# A minibinder against a bacterial mobilization protein

The target is a bacterial mobilization protein, and the sequence used here may represent just one of its domains.

Target sequence: MSITETLDSKIKAQEEKLKQLKAQRQAALARERAKEKEQARKDDTRRKILIGSCMLKITEDDEQARAKLIAQMDKYLMDERDRKLFDLSAVNY

The binder is a helical minibinder of 77 residues.

Starting design: MSELEEAIEAVIDVSLRGPEDRDLAEELRRAVRSGRLTEEESERAVRAARERGVDSADIIPLAFLLEIYLDALARAA

This is the structural model for those sequences.
Amino acid sequence: MSITETLDSKIKAQEEKLKQLKAQRQAALARERAKEKEQARKDDTRRKILIGSCMLKITEDDEQARAKLIAQMDKYLMDERDRKLFDLSAVNY
Amino acid sequence: MSELEEAIEAVIDVSLRGPEDRDLAEELRRAVRSGRLTEEESERAVRAARERGVDSADIIPLAFLLEIYLDALARAA
């Protein structure tokens, strides 16, 4: 076995270790991003629940407030299924 | 008013997220916390959200809650 063949074998082994370390780093980064994305999703869900709960409380026994909410929905809801939930007519665009 | 103010801050966080709207969002938060929100600021907020293409599911709460808050301020005056 020549010296050059031994050096080529060692170079290949180091290249494989580097590849494995890069893969491990990439996997660790992916796990951190996934955790951050999951936390952001949970935070957004909680925000929407708070918003919805507040809107329901405001409109529970206040016809003026309910009328204002329906007016905003009429103005901005475009999806026919969503509009039907609030007895709104379809909108052509 | 604390529950309403929390809801308004939450809707600002959802609907005015862009770097272009950061100053407006902070202005609105300060106005709500100090009880000095104006109709002009409310209109600017809704217009900014519309210009950014914010979904109607997020614009409706923004427009409604700000309107309710302005009405509450007018009644307290």

The site is mostly helical. Along one stretch, the target presents charged D44, R47, K48 and K57 around hydrophobic L50, I51, C54, M55 and I58. A second stretch runs through target A65, K68, L69, Q72, M73 and Y76 to the loop residue L77. The starting binder approaches mainly with helix 1 and helix 4, with a smaller contribution from helix 3.

All structures and binding effects described here are computed, and none has been measured. Each step makes one or more mutations in the template, meaning the best design so far, and is judged against it. Mutated positions always belong to the binder.

## Helix 4 and the neighboring face of helix 1

Step 1 changes S to Y at position 56 and F to L at position 64. In the template, S56 lies against target Y76, while F64 reaches target M55, T59, K68 and L69. Predicted affinity is lower. The variant has no reliable modelled placement, so its contacts are unknown. Tyrosine may crowd position 56, or leucine may cover too little of the surface beneath the ring.

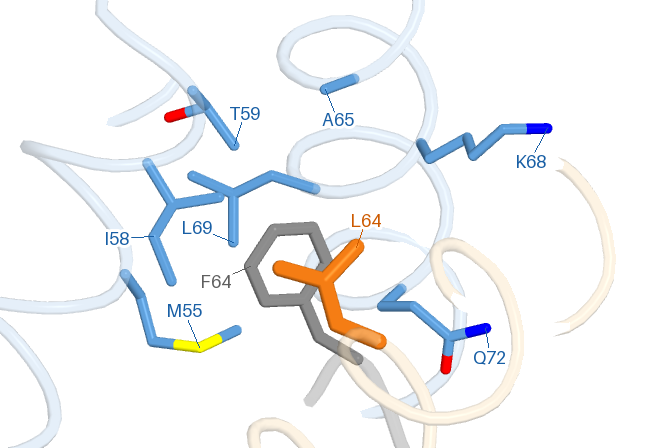
F to L at position 64 near target M55, T59, K68 and L69, with the old side chain gray, the new one orange and target residues blue. In every panel, a dashed line is a polar contact in that particular model; the discussion ignores those that don't recur across predictions.

Step 2 makes two mutations, S to D at position 56 and I to Y at position 59. Both original residues touch target Y76. The pair is expected to reduce affinity, and the binding arrangement is uncertain. A charge beside a largely nonpolar patch could be costly, as could the extra ring. The template is unchanged.

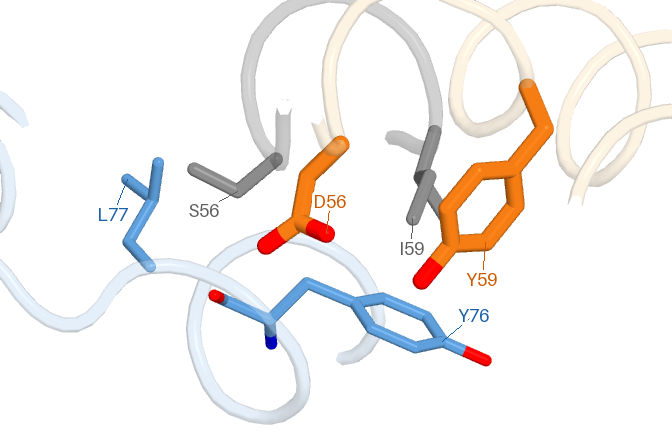
S to D at position 56 and I to Y at position 59, with target Y76 and L77.

In step 3, the mutations are L to W at position 4 and L to F at position 65. Binder L4 only grazes target C54 and I58, and L65 rests on target M55. The variant comes out behind in the prediction, without a dependable model of the complex. Both replacements are hydrophobic, but their rigid rings may not fit where the leucines sit.

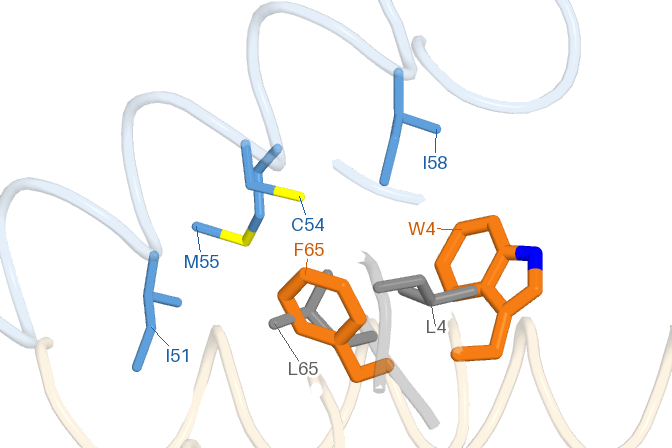
L to W at position 4 and L to F at position 65, with target I51, C54, M55 and I58.

Step 4 combines E to P at position 3, A to F at position 7 and I to P at position 60. Binder E3 forms a salt bridge with target K57, A7 touches target C54, and I60 meets target Q72, M73, Y76 and L77. The predicted effect is negative, and the variant cannot be placed with confidence. Losing the salt bridge, enlarging A7 and putting prolines into helices are all plausible causes.

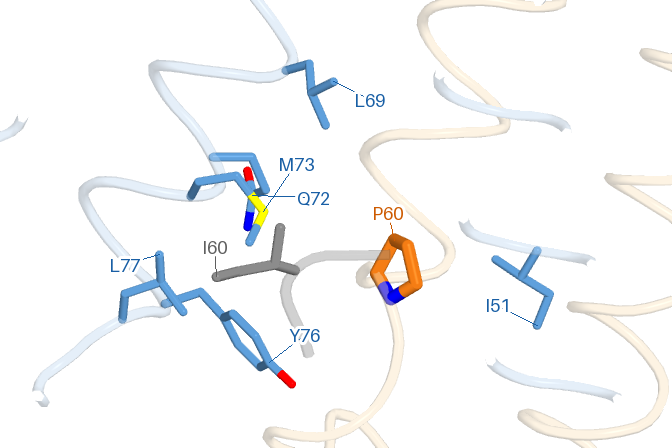
I to P at position 60, with target Q72, M73, Y76 and L77.

Step 5 changes I to V at position 60 and I to F at position 68. Binder I60 covers the patch just described, and I68 touches target I58 and A65. Predicted affinity is higher, and this variant becomes the template. V60 keeps target Q72, M73 and L77 but leaves Y76, while F68 keeps both of its partners. Binder S56 gains target L77, and A63 shifts from target Q72 to Y76. Binder F64 loses target T59, and E67 no longer lies against target K68. The helix may seat better with less bulk at one position and more at the other, though neither mutation is tested alone.

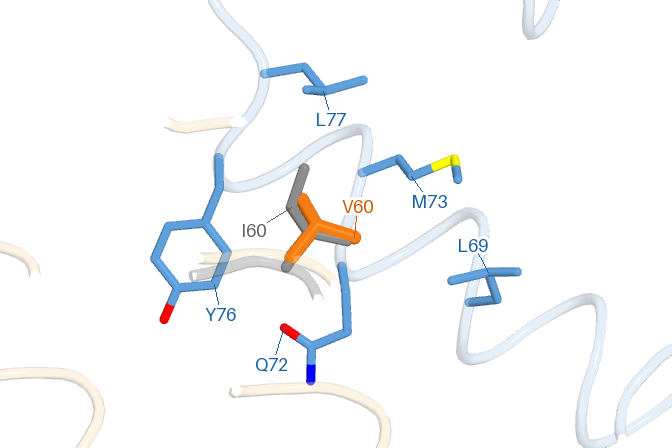
I to V at position 60, with target Q72, M73, Y76 and L77.

## The rim around target D44 and Y76

Step 6 introduces L to I at position 4 and R to I at position 17. Binder L4 brushes target C54 and I58, and R17, in a loop, forms a salt bridge with target D44. These mutations are expected to reduce affinity and are dropped. I4 settles against target I58, but I17 makes no lasting contact. The lost charge pair may outweigh any gain in packing, although the two effects are not separated.

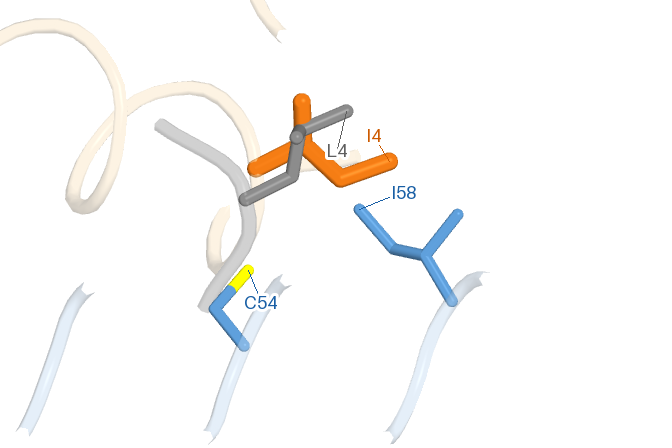
L to I at position 4, with target C54 and I58.

Step 7 is a single mutation, S to F at position 56. The serine hydrogen-bonds to the backbone of target Y76 and touches L77. Predicted affinity is much lower, and no trustworthy complex emerges. Phenylalanine cannot make that hydrogen bond, and its ring is probably too large for a position so close to the target backbone.

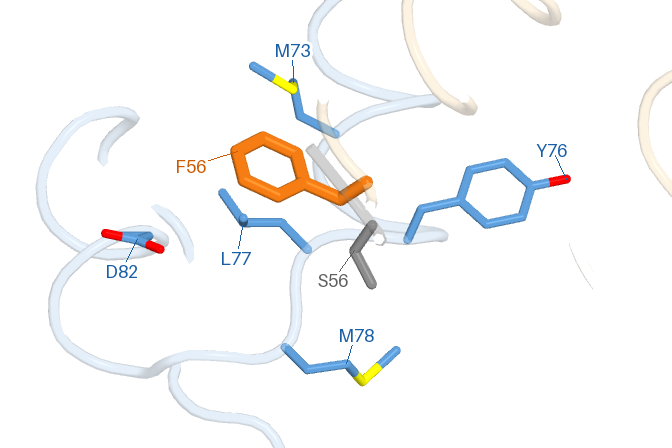
S to F at position 56, with target M73, Y76, L77, M78 and D82.

Step 8 changes R to W at position 50, where the arginine of helix 3 lies against target Y76. The prediction is essentially unchanged, so the template stays. W50 touches the same tyrosine. Arginine's long side chain may already supply as much useful surface here as an aromatic ring does.

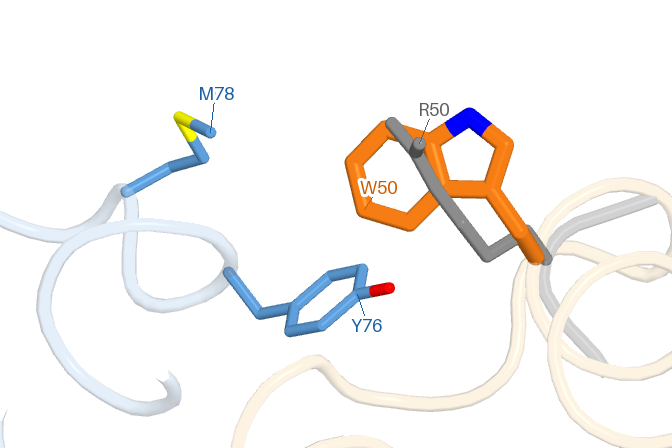
R to W at position 50, with target Y76 and M78.

## The surfaces facing target I51 and M73

Step 9 pairs V to W at position 11 with A to V at position 57. Binder V11 sits against target I51, and A57 is only just in reach of target L77. The variant falls far behind in the prediction, with its position on the target unresolved. Tryptophan may hold helix 1 away from the target, and the branched valine may fit poorly in helix 4.

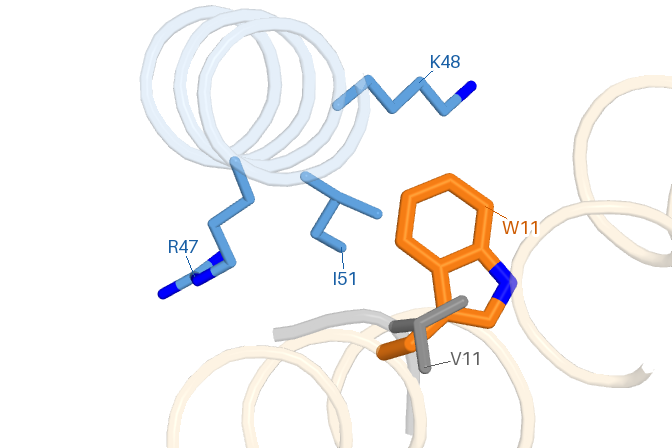
V to W at position 11, with target R47, K48 and I51.

Step 10 changes only P to A at position 61. This proline lies within helix 4 and touches target I51 and M55. The predicted effect is strongly positive, and the variant becomes the template. A61 retains only target M55, while binder F64 regains target T59 and A63 loses target Y76. The contacts alone hardly explain so large a gain. Alanine restores a backbone NH and favors helix formation, so it probably gives a more regular helix while staying small enough to fit.

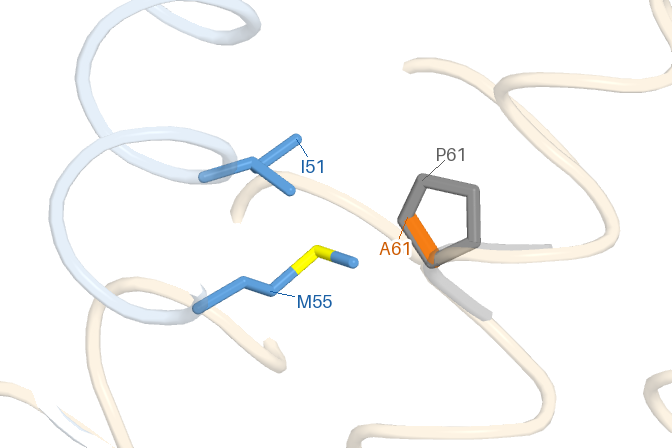
P to A at position 61, with target I51 and M55.

Step 11 makes V to H at position 14 and A to I at position 61. Binder V14 touches target R47, and A61 touches target M55. Together they are expected to reduce affinity sharply, and the model gives no reliable binding arrangement. Isoleucine may overfill the space next to M55, or the polar histidine may suit its surroundings poorly.

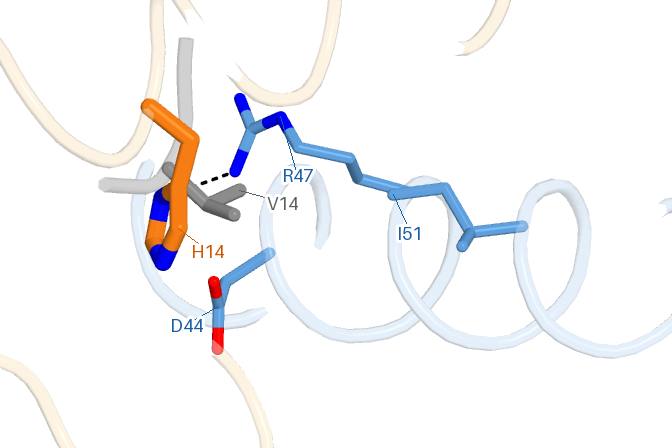
V to H at position 14, with target D44, R47 and I51.

In step 12, the mutations are V to L at position 46 and V to M at position 60. Binder V46 contacts target Y76 from helix 3, and V60 meets target Q72, M73 and L77. Predicted affinity drops steeply, again without a well-defined complex. Both side chains grow longer while staying hydrophobic, which suggests crowding on this part of the target.

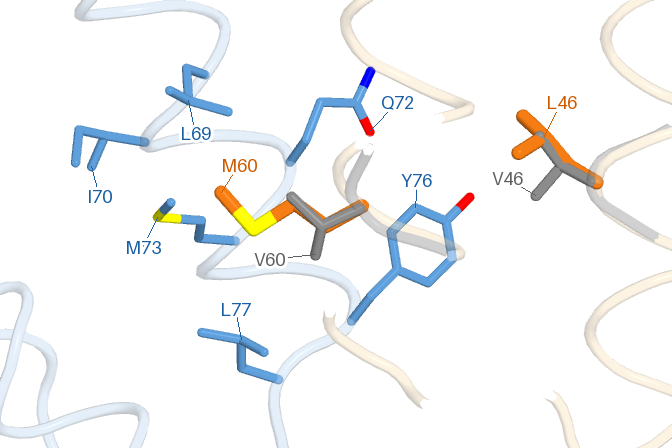
V to L at position 46 and V to M at position 60, laid onto the template's pose, with target Q72, M73, Y76 and L77.

Step 13 combines V to A at position 11, V to L at position 14 and S to G at position 56. The valines touch target I51 and R47, respectively, while S56 hydrogen-bonds to the backbone of target Y76 and touches L77. The variant comes out ahead in the prediction and becomes the template. L14 now spans target D44, R47 and K48, whereas A11 and G56 only skim their partners. Binder E3 gains packing against target K57 and A63 regains target Y76, but binder D58 loses a salt bridge to target K48.

Leucine probably uses the nonpolar stems of the charged target residues, and the smaller residues may allow a closer approach. No single mutation can be credited, but the serine's hydrogen bond appears dispensable.

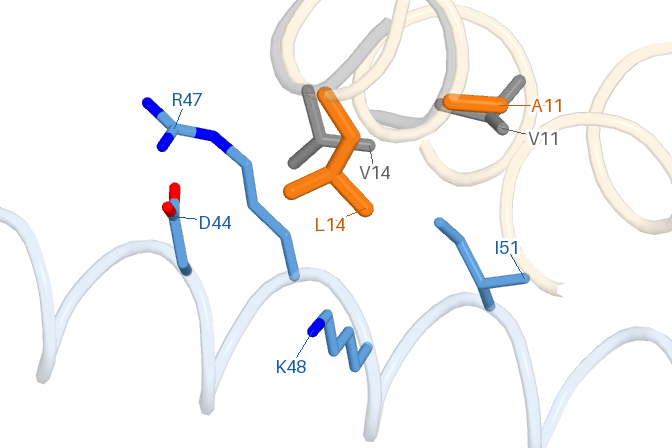
V to A at position 11 and V to L at position 14, with target D44, R47, K48 and I51.

## Polar edges and the outer face of helix 4

Step 14 changes E to D at position 67, where the glutamate hydrogen-bonds to target Q72. Predicted affinity is about the same, and the template keeps E67. Aspartate makes the same hydrogen bond, so either length of acidic side chain seems able to reach.

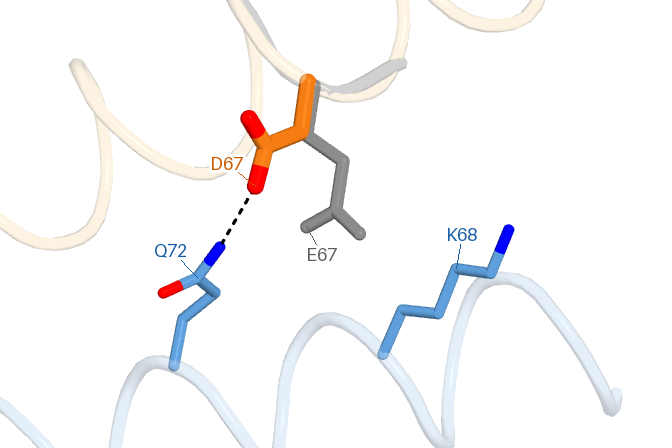
E to D at position 67, with target K68 and Q72.

Step 15 makes E to H at position 6, L to F at position 14 and R to Q at position 17. Binder E6 grazes target L50, and L14 covers target D44, R47 and K48. Binder R17 pairs with target D44 but also sits near the like charge of R47. The predicted effect is neutral, and the template stays.

F14 adds target I51, and the salt bridge from binder D58 to target K48 returns. H6 and Q17 have no stable partners, and packing is lost from binder E3 to target K57 and from binder A10 and D13 to target R47. The gains and losses may simply cancel.

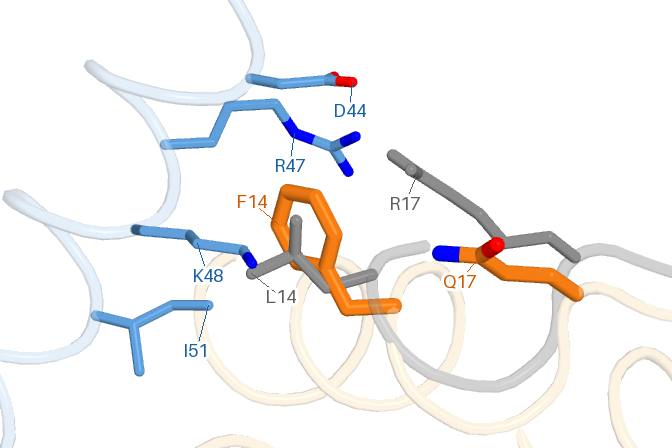
L to F at position 14 and R to Q at position 17, with target D44, R47, K48 and I51.

Step 16 changes A to S at position 63, a residue that touches target Y76. The variant is level with the template in the prediction and is not adopted. S63 hydrogen-bonds to target Q72 instead, and binder V60 picks up target Y76. The new bond may only repay the cost of taking its polar groups out of water.

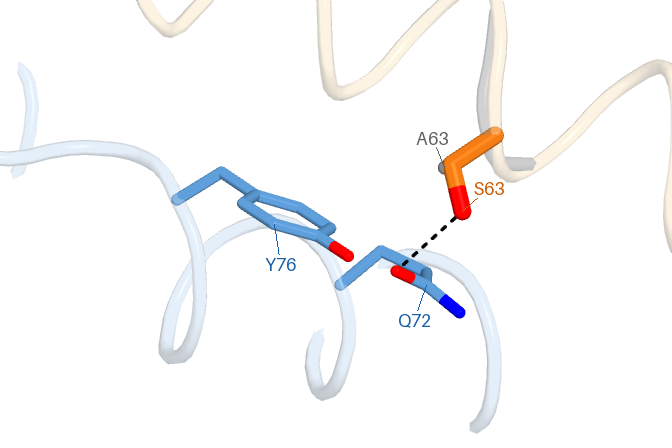
A to S at position 63, with target Q72 and Y76.

Step 17 changes F to M at position 64. The ring lies across target M55, I58, T59, K68 and L69. This mutation is expected to reduce affinity greatly. M64 keeps target M55, K68 and L69 and adds Q72, but loses I58 and T59. Binder V46, R50 and I59 all leave target Y76. New contacts do not compensate: binder L4 reaches target C54, L65 reaches target I51, and E67 forms a salt bridge with target K68. A broad, rigid ring probably fills this hollow and orients the binder better than an aliphatic chain can, which also fits step 1.

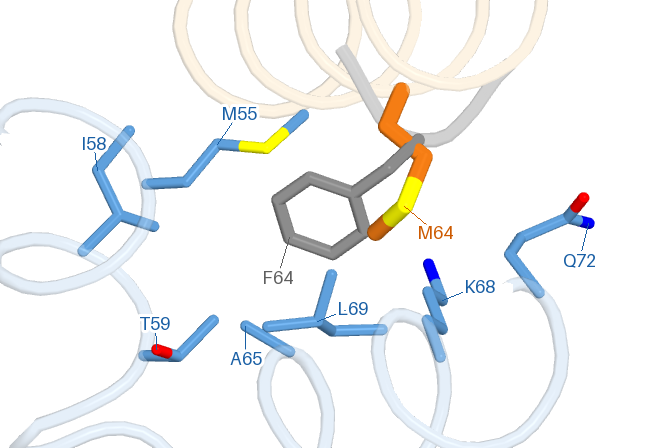
F to M at position 64, with target M55, I58, T59, K68, L69 and Q72.

Step 18 combines G to F at position 56, D to I at position 71 and R to S at position 75. Binder G56 lightly touches target Y76 and L77, D71 forms a salt bridge with target K68, and R75 has no regular partner. The predicted effect is strongly negative. F56 rests on target L77 and I71 on target K68, while S75 remains unengaged. Binder E67 takes over the salt bridge and V60 gains target Y76, but V46 and A63 lose that tyrosine. Bulk at position 56 is a likely cause, given step 7, though the other mutations may contribute.

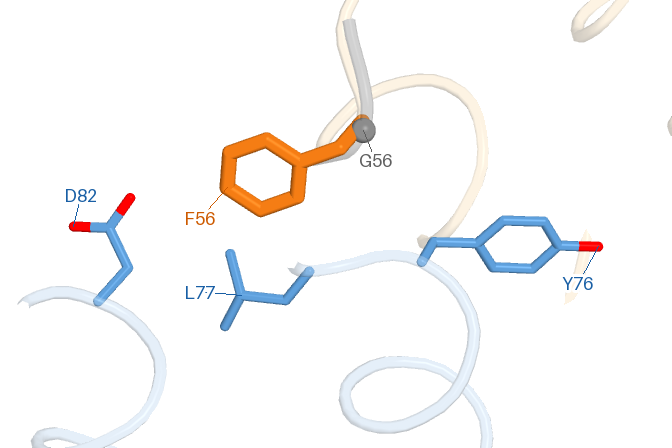
G to F at position 56, with target Y76, L77 and D82.

## The whole interface

The best design is the template from step 13, which also carries the mutations of steps 5 and 10. It differs from the start in having A11, L14, G56, V60, A61 and F68. Its predicted affinity is much higher than that of the starting design, and its interface is modelled with confidence.

Final design: MSELEEAIEAAIDLSLRGPEDRDLAEELRRAVRSGRLTEEESERAVRAARERGVDGADIVALAFLLEFYLDALARAA

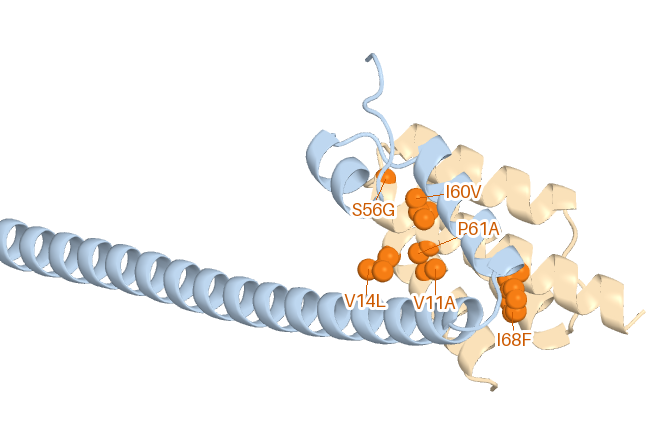
The final complex, with the target pale blue, the binder pale orange and side chains that differ from the start as orange spheres.

The predictions favor a binder whose helix 4 lays a closely fitted hydrophobic face on the target. Position 64 does best with phenylalanine, spanning target M55, I58, T59, K68 and L69. Position 61 favors a small helix-forming residue against target M55, and alanine there gives the clearest gain from a single mutation. Binder V60 against target Q72 and M73, L65 against target M55 and F68 against target I58 complete this face, though they are tested only in combinations.

Around target Y76 and L77, the predictions favor glycine or serine at position 56, with binder V46, R50, I59 and A63 surrounding the tyrosine. On helix 1, the favored combination has a small residue at position 11 and a larger hydrophobic one at position 14. Salt bridges line the edges, from binder E3, D13, R17 and D71 to target K57, R47, D44 and K68, respectively, but their individual value is not established. Positions 50, 63 and 67 tolerate the substitutions tried without predicted benefit.

The clearest things to avoid, according to the predictions, are a bulky residue at position 56, proline at position 61 and loss of the ring at position 64. Enlarging positions 11, 46, 60 or 61 also warrants caution, although that evidence comes from paired mutations.